# A nanobody interface with Shewanella FliT

The target is the flagellar protein FliT from Shewanella.

Target sequence: MNLEQQILLDELANLSKKLVGVVDQLEQCLMEQLEEHEELARVLHDLVFERQKLIEQLVTLPLESSQDVLEQQHQLTLDIERRISVVRKAYADTLITLRGNDRKLNVYRSLDFER

Starting nanobody, numbered sequentially along the chain: QVQLVESGGGSVQAGGSLRLSCAASGTVSSLYFMGWFRQAPGKEREGVAALRIADGRRYYADSVKGRFTVSLDNAKNTVYLQMNSLKPEDTALYYCAAMEPRRRPTSVFREWPYWGQGTQVTVSA

The predicted pose of the binder on its target:
């Protein structure tokens, strides 16, 4: 495995760990703490975008050297999307209860994964 | 803007050792990686070793693992490549290179934008 492949795989692993950590924080964040929740959601958005860019670079590598890693990353993506969907719904329900506001829901619109 | 200057190249017999140095100047506090590449005549340039600045994580091409060591002297903004057990196949022009962090939100993993002039390493059989 060449140097650039090693760096790319390590960066992806580190970024994926950070991403999971932010999802963990969002799941533990009290929904009434709207400002904290919104800040974590912005961090999440940036990490999702950056991770997607690394995955796109990974798919340009020889298939055999990266196939297991790509499958693992795909399963992680599905899990993260499911977890984010649950948190997004809880946040939306909280905003409705406290005083619904379409602007606050827009924090999550930019996180939709493109298929 | 970052400038990179290599030194320490030369000729050695197989089994010998050399140490390359790369002094960085300019906006060096912004660097994410520093590393070494090489290009043999008639071949494509290839990565040899790299170091992530923030935490000192080191990376090596499989062809040099166990023989080469990359290190950093933060006080001098200088990265080193210690090359031991040299082989004729290690003969190449060696370049120092540096990379800045990816920017948000349009970040992609970047190519290496900063390069030195190169220093020749020649290993005789």
């Amino acid at each position: 495995m060449n140097l650039e492949q090693q760096i790319l795989l390590d960066e992806l692993a580190n970024l994926s760990k950070k991403l999971v950590g932010v999802v963990d924080q969002l799941e533990q964040c009290l929904m009434e703490q709207l400002e904290e929740h919104e800040e974590l959601a912005r961090v999440l958005h940036d990490l999702v975008f950056e991770r997607q860019k690394l995955i796109e670079q990974l798919v340009t590598l020889p298939l055999e050297s990266s196939q297991d890693v790509l499958e693992q990353q795909h399963q992680l993506t599905l899990d993260i999307e499911r977890r984010i969907s649950v948190v997004r719904k809880a946040y939306a329900d909280t905003l409705i209860t406290l005083r619904g506001n379409d602007r606050k829901l827009n924090v999550y619109r930019s996180l939709d994964f493109e298929r | 803007q970052v400038q990179l200057v290599e030194s320490g190249g030369g000729s050695v017999q197989a089994g010998g050792s050399l140490r390359l140095s790369c002094a960085a100047s300019g906006t060096v506090s912004s660097l994410y990686f520093m590393g070494w590449f090489r290009q043999a005549p008639g071949k494509e340039r290839e990565g040899v070793a790299a170091l992530r600045i923030a935490d000192g994580r080191r990376y090596y091409a499989d062809s040099v693992k166990g023989r080469f060591t990359v290190s950093l002297d933060n006080a001098k903004n200088t990265v080193y490549l210690q090359m031991n057990s040299l082989k004729p196949e290690d003969t190449a022009l060696y370049y120092c290179a540096a990379m800045e962090p990816r920017r948000r939100p349009t970040s992609v993993f970047r190519e290496w934008p900063y390069w030195g002039q190169g220093t020749q390493v020649t290993v005789s059989a």

Every structure and binding effect described here is predicted by computation rather than measured.

## CDR3 and CDR2 along the target helices

The first step combines two CDR3 mutations, p.Pro105Glu and p.Phe109Ser. Pro105 only grazes target Phe49, while Phe109 lies against target Ile7, Glu11 and Leu54 and hydrogen-bonds through its backbone to Gln57. The pair is favored by the calculation and becomes the current lead. The nanobody repositions, with Glu105 brushing target Lys18, Ser109 brushing target Glu11, and binder Thr106 reaching target Leu47. The new seating may outweigh the lost aromatic contacts, though neither mutation can be credited separately.

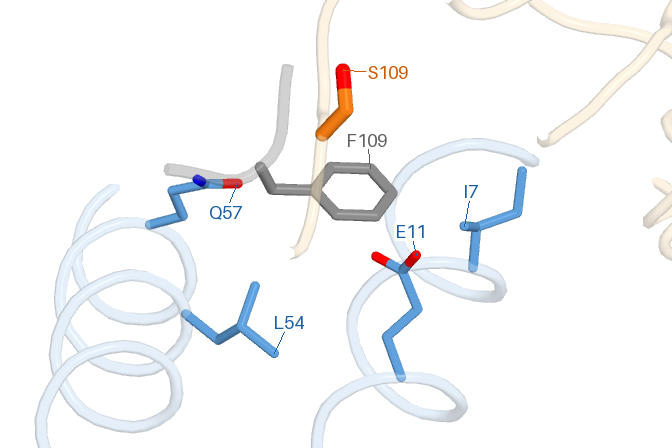
The p.Phe109Ser site, with the old side chain in gray, the new one in orange, and target Ile7, Glu11, Leu54 and Gln57 in blue. Dashes in these pictures mark polar contacts in a single prediction; the discussion ignores those that don't recur across predictions.

In CDR2, p.Arg52Gly comes with p.Tyr59Trp. Arg52 forms a salt bridge with target Asp10, and Tyr59 covers target Gln6, Ile7 and Asp10, hydrogen-bonding to the last. Predicted affinity falls. Trp59 keeps the tyrosine's contacts, but Gly52 loses touch, the binder moves, and its Arg57 switches from target Asp10 to Glu11. Leaving Asp10 without its positive partners is a plausible cost.

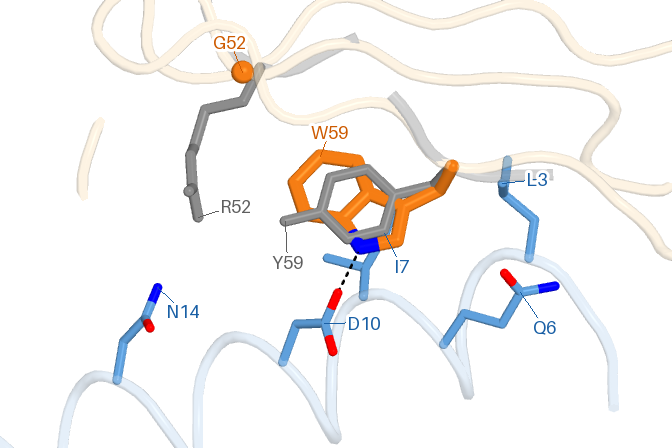
Mutations p.Tyr59Trp and p.Arg52Gly near target Leu3, Gln6, Ile7, Asp10 and Asn14.

Next, p.Ser107His enlarges a CDR3 residue that just reaches target Glu50. The variant is inferior by the score. His107 settles against target Phe49 and Lys53, while binder Thr106 leaves target Leu47 and binder Val108 loses its hold on target Glu50 and Leu54. In this setting, the ring seems to gain its contacts at its neighbors' expense.

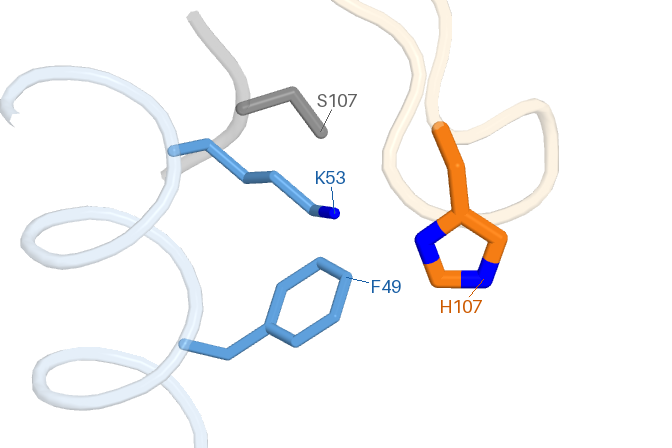
The p.Ser107His site with target Phe49 and Lys53, the old binder superimposed on the new pose.

The following step pairs p.Tyr59Ile with p.Trp112Arg. It replaces the tyrosine over target Gln6, Ile7 and Asp10, and a CDR3 tryptophan in faint contact with target Glu4 and Ile7. The design ranks far worse. No reliable placement is found for it, so its contacts cannot explain the result or separate the two mutations.

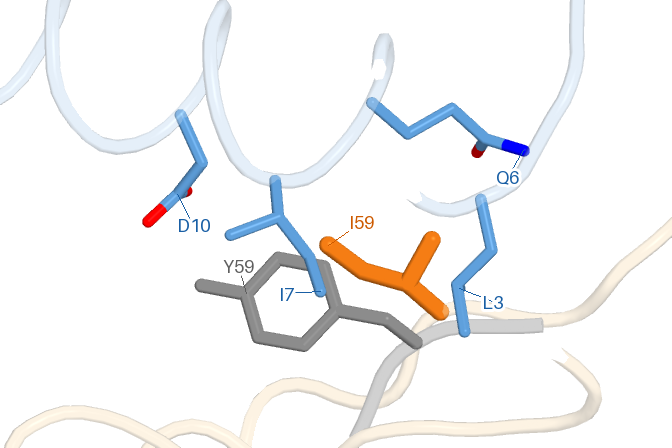
The p.Tyr59Ile site with target Leu3, Gln6, Ile7 and Asp10.

## Around the target's N-terminal helix

The mutation p.Arg110Leu replaces a well-connected CDR3 residue. Arg110 forms a salt bridge with target Glu11, hydrogen-bonds to Gln57 and the Glu4 backbone, and rests against Leu8, Leu54 and Gln57. This variant is superior by the score and takes over as the current lead. Leu110 keeps only the Leu8 contact, but binder Arg52 now pairs with target Glu11 and binder Val108 reaches target Leu15. A leucine-lined site probably suits a nonpolar side chain better than a charge that must shed water to fit.

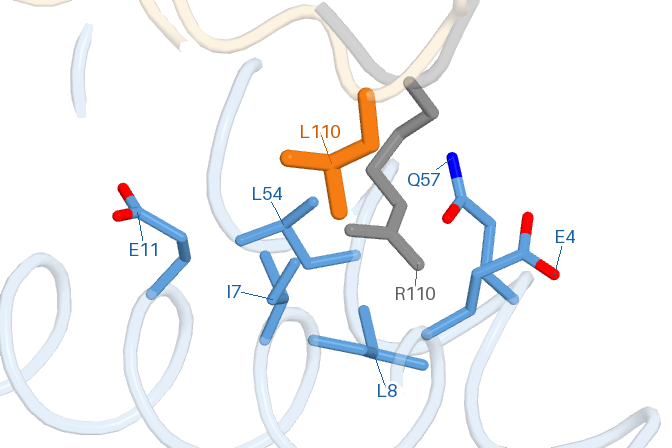
The p.Arg110Leu site among target Glu4, Ile7, Leu8, Glu11, Leu54 and Gln57.

With Leu110 in place, p.Phe33Tyr adds a hydroxyl to a CDR1 ring resting on target Ile7, and p.Ser107Ala removes one from the serine near target Glu50. Predicted affinity is essentially unchanged, and the current lead stays. Tyr33 gains contact and a hydrogen bond with target Glu11, and Ala107 skims target Lys53. Binder Thr106 and Val108 lose some packing, so gains and losses may cancel.

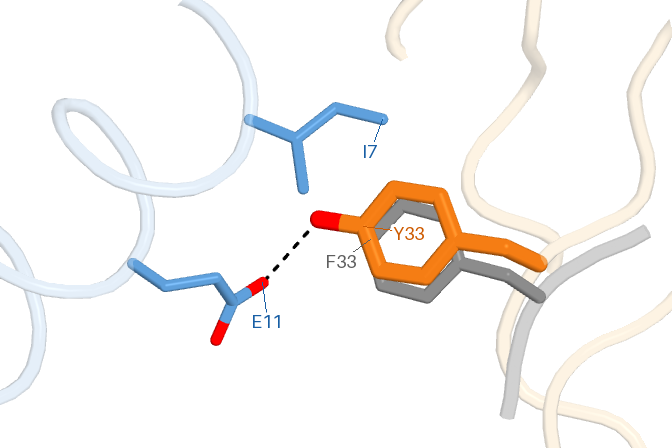
The p.Phe33Tyr site beside target Ile7 and Glu11.

In CDR2, p.Ala50Val adds bulk where the alanine meets target Leu3. The calculation disfavors it. Val50 touches both Leu3 and Ile7, yet binder Thr106 comes away from target Asp46 and Leu47. The branched side chain may wedge the binder into a poorer fit, although the contacts do not establish this.

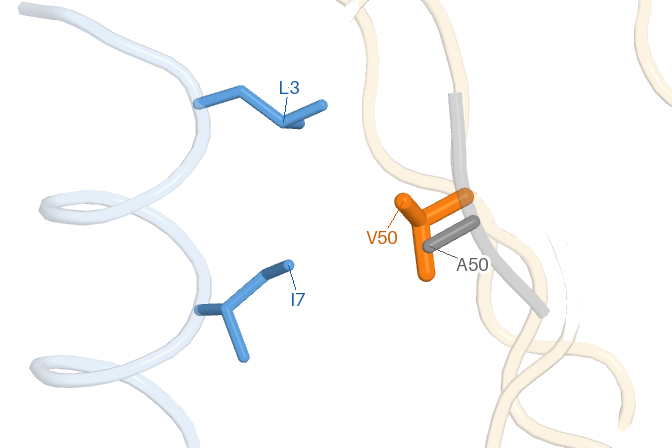
The p.Ala50Val site with target Leu3 and Ile7.

## The Asp10 and Leu47 patches

One step brings together p.Tyr32Ile, p.Tyr59Trp, p.Thr106Ser and p.Val108Thr. Tyr32 hydrogen-bonds to target Glu11, Tyr59 covers target Gln6, Ile7 and Asp10, and Thr106 sits against target Asp46 and Leu47. Val108 contacts target Leu15 and Leu54, with backbone hydrogen bonds to Glu50 and Lys53. Predicted affinity falls sharply. Trp59 again preserves the tyrosine's contacts, but Ile32, Ser106 and Thr108 all disengage, and binder Arg52 loses target Asp10. Giving up both polar anchors and nonpolar packing probably accounts for the drop.

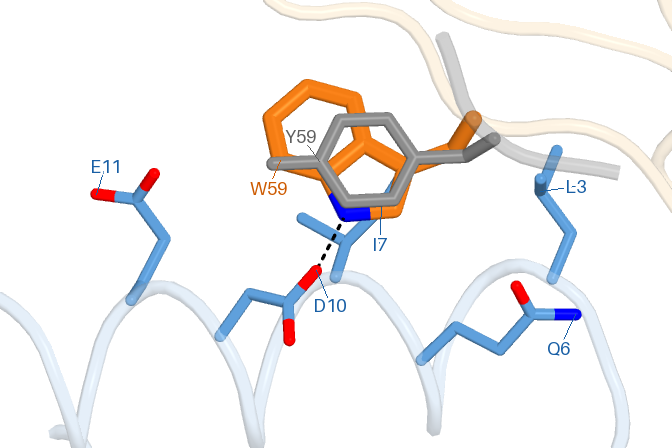
The p.Tyr59Trp site with target Leu3, Gln6, Ile7, Asp10 and Glu11.

The pair p.Tyr59Arg and p.Ser107Gly replaces the ring over target Gln6, Ile7 and Asp10 and the serine that grazes target Glu50. It ranks worse than the current lead. Arg59 forms a salt bridge with Asp10 but lacks the ring's packing, Gly107 makes no lasting contact, and binder Thr106 lets go. Charge may be a poor substitute for a flat surface here, though the glycine could also loosen CDR3.

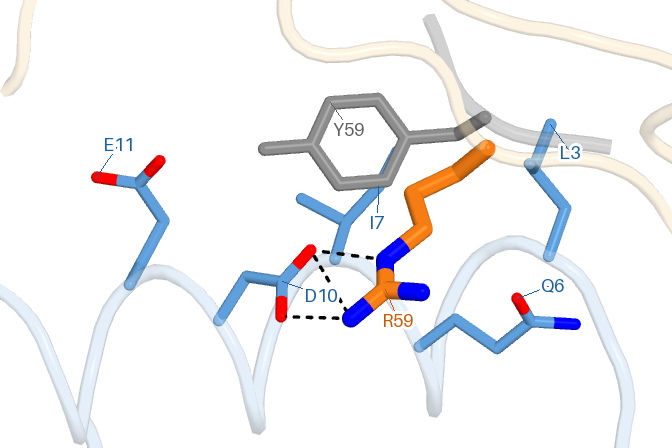
The p.Tyr59Arg site facing target Leu3, Gln6, Ile7, Asp10 and Glu11.

On its own, p.Thr106Tyr puts a ring where the threonine meets target Asp46 and Leu47. The result is level by the score, so the mutation is not carried forward from this step. Tyr106 keeps both contacts and extends to target Val43. The site evidently has room for a ring, but the extra surface brings no clear predicted benefit.

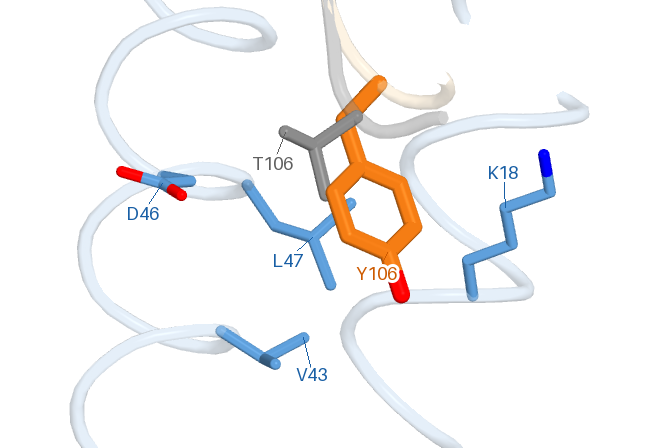
The p.Thr106Tyr site with target Lys18, Val43, Asp46 and Leu47.

The next step combines p.Arg52Lys, p.Met99Ile, p.Thr106Tyr and p.Ser107His. Arg52 bridges target Asp10 and Glu11, Met99 has no stable contact with FliT, Thr106 meets target Asp46 and Leu47, and Ser107 lightly touches target Glu50. Predicted affinity rises, and all four mutations enter the current lead.

Lys52 lies along target Glu11 and forms a salt bridge with it, while Ile99 stays out of contact. Tyr106 spans target Val43, Asp46 and Leu47, His107 rests on target Glu50, and binder Leu110 gains target Ile7. Tyr106 alone was neutral, and His107 alone was disfavored in an earlier background. The benefit may therefore come from the combination or from positions 52 and 99, which are never tested singly.

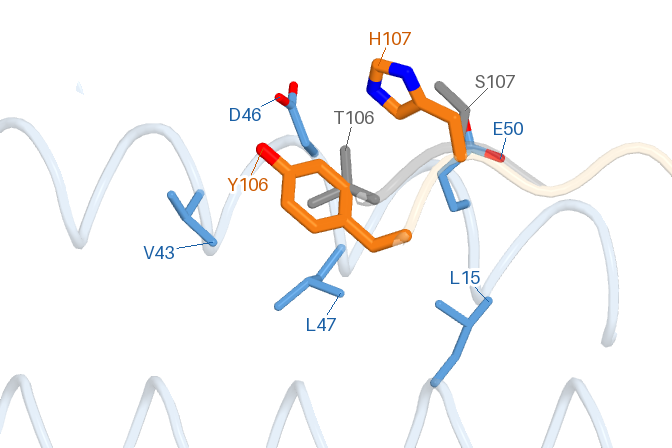
Mutations p.Thr106Tyr and p.Ser107His near target Leu15, Val43, Asp46, Leu47 and Glu50.

## Lys18, Glu11 and the neighboring surface

In the current lead, binder Glu105 lies against target Lys18 and forms a salt bridge with it; p.Glu105Phe removes that charge. The variant is disfavored by the calculation. Phe105 only brushes target Asp46 and Glu50, and binder Tyr32 and Phe33 lose their packing against target Glu11. The likely cost is trading a matched charge pair for a nonpolar ring beside acidic groups.

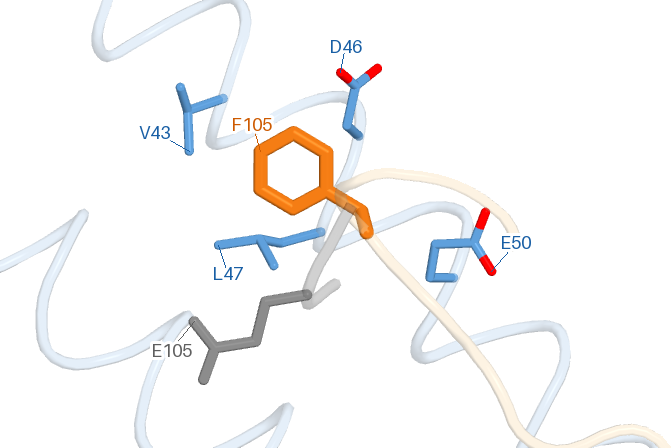
The p.Glu105Phe site with target Val43, Asp46, Leu47 and Glu50, the old binder superimposed on the new pose.

The mutation p.Phe33His alters the CDR1 ring that now covers target Ile7 and Glu11. It is inferior by the score. His33 makes only faint contact with either, and the salt bridge from binder Glu105 to target Lys18 disappears. A smaller, more polar ring probably covers Ile7 less well, which fits with tyrosine having been tolerated here in a paired change.

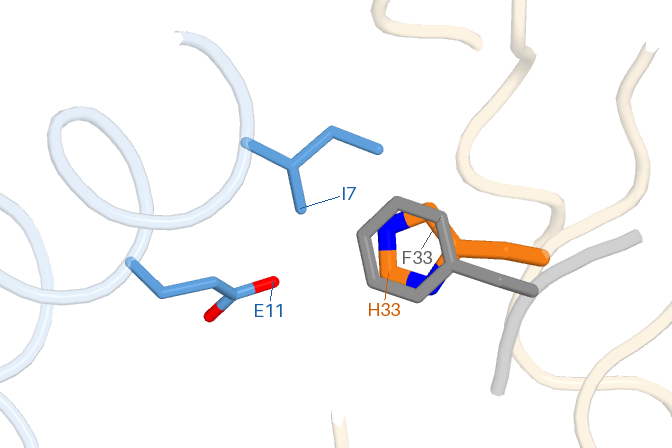
The p.Phe33His site beside target Ile7 and Glu11.

With p.Tyr106Pro, the ring spanning target Val43, Asp46 and Leu47 gives way to a compact, rigid residue. Predicted affinity falls. Pro106 touches target Leu15 and Leu47, and binder Glu105 again parts from target Lys18. Since threonine and tyrosine performed alike earlier, proline's constraint on the backbone is a likelier cause than its size.

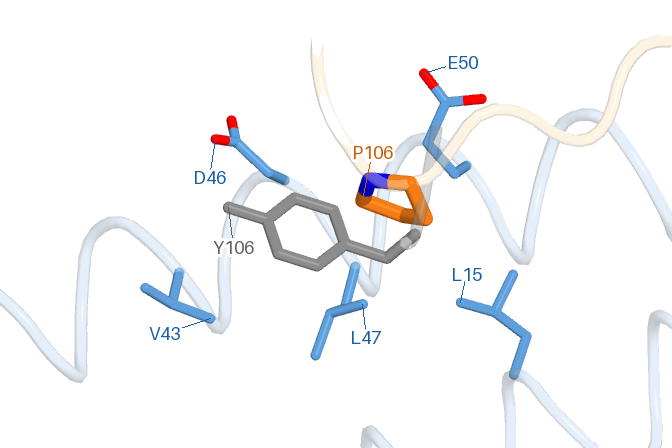
The p.Tyr106Pro site with target Leu15, Val43, Asp46, Leu47 and Glu50.

## Asp10 and Asp46

Another step joins p.Arg57Lys, p.Tyr59Met, p.Arg104Phe and p.Tyr106Arg. Arg57 and Arg104 form salt bridges with target Asp10 and Asp46, respectively. Tyr59 covers target Gln6, Ile7 and Asp10, and Tyr106 covers target Val43, Asp46 and Leu47. The calculation strongly disfavors the set. Lys57 keeps the Asp10 bridge and Arg106 takes over the one to Asp46, but Met59 retains only Ile7 and Phe104 detaches. With both aspartates still paired, the lost tyrosine packing is a plausible cause, along with the broken link from binder Glu105 to target Lys18.

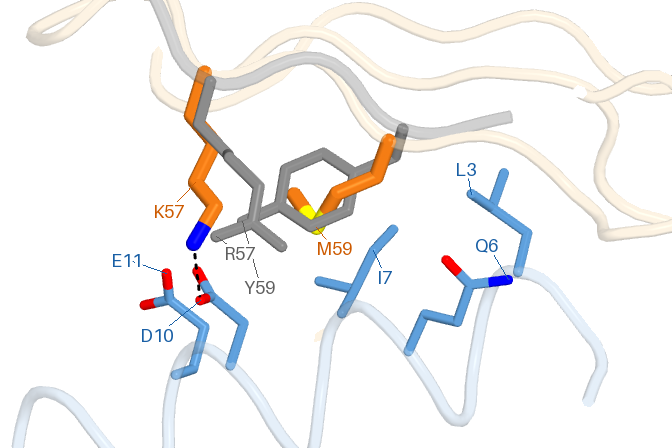
Mutations p.Tyr59Met and p.Arg57Lys near target Leu3, Gln6, Ile7, Asp10 and Glu11.

The mutations p.Tyr32His, p.Tyr59Phe, p.Arg104Gly and p.Tyr106Gln also arrive together. The tyrosines at 32 and 59 hydrogen-bond to target Glu11 and Asp10, Arg104 pairs with target Asp46, and Tyr106 lies over target Val43, Asp46 and Leu47. This design ranks much worse. His32 hardly reaches Glu11, Phe59 keeps its packing without the hydrogen bond, and Gly104 and Gln106 come away from FliT. Binder Glu105 and Val108 lose contacts too, suggesting a broad loosening that cannot be assigned to one mutation.

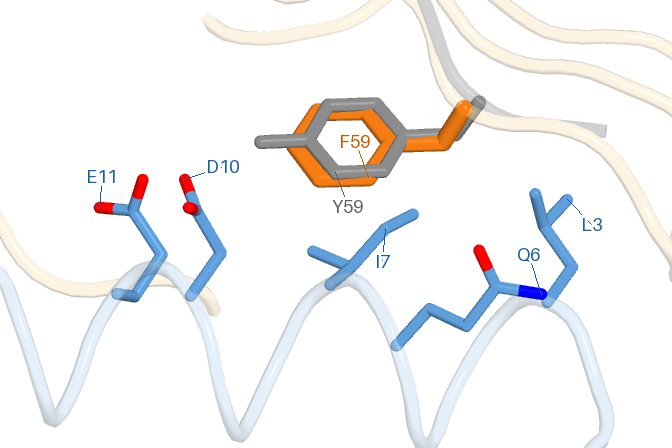
The p.Tyr59Phe site with target Leu3, Gln6, Ile7, Asp10 and Glu11.

## The interface as a whole

The best design carries p.Arg52Lys, p.Met99Ile, p.Pro105Glu, p.Thr106Tyr, p.Ser107His, p.Phe109Ser and p.Arg110Leu. It is far superior to the starting nanobody by the score, and its interface is predicted with moderate confidence.

Final sequence: QVQLVESGGGSVQAGGSLRLSCAASGTVSSLYFMGWFRQAPGKEREGVAALKIADGRRYYADSVKGRFTVSLDNAKNTVYLQMNSLKPEDTALYYCAAIEPRRREYHVSLEWPYWGQGTQVTVSA

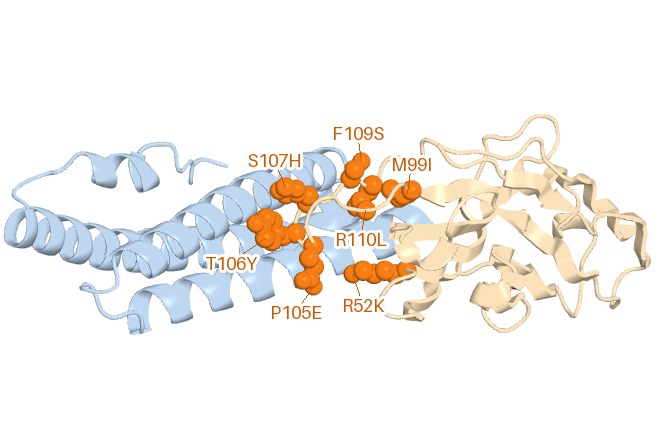
The whole final complex, with the target in pale blue, the binder in pale orange, and side chains that differ from the start as orange spheres.

The predictions favor nonpolar side chains over FliT's hydrophobic patches. Binder Leu110, the clearest single improvement, sits against target Ile7, Leu8, Glu11 and Leu54, and binder Val108 covers target Leu15 and Leu54. Position 33 suits phenylalanine or possibly tyrosine over target Ile7, while position 50 does better with alanine than valine beside target Leu3. Threonine or tyrosine serves at 106, over target Leu47.

Around those patches, the favored design matches charges: binder Lys52 with target Glu11, Arg57 with Asp10, Arg104 with Asp46, and Glu105 with Lys18. Binder Tyr32 and Tyr59 add packing and hydrogen bonds to target Glu11 and Asp10. Every step replacing either tyrosine ranks worse, although each also changes other positions.

The calculations argue against arginine at 110, histidine at 33, phenylalanine at 105 and proline at 106, and they support histidine at 107 only alongside other mutations. They give little reward for an added contact that loosens the rest of the interface, especially the CDR3 stretch from 104 to 108.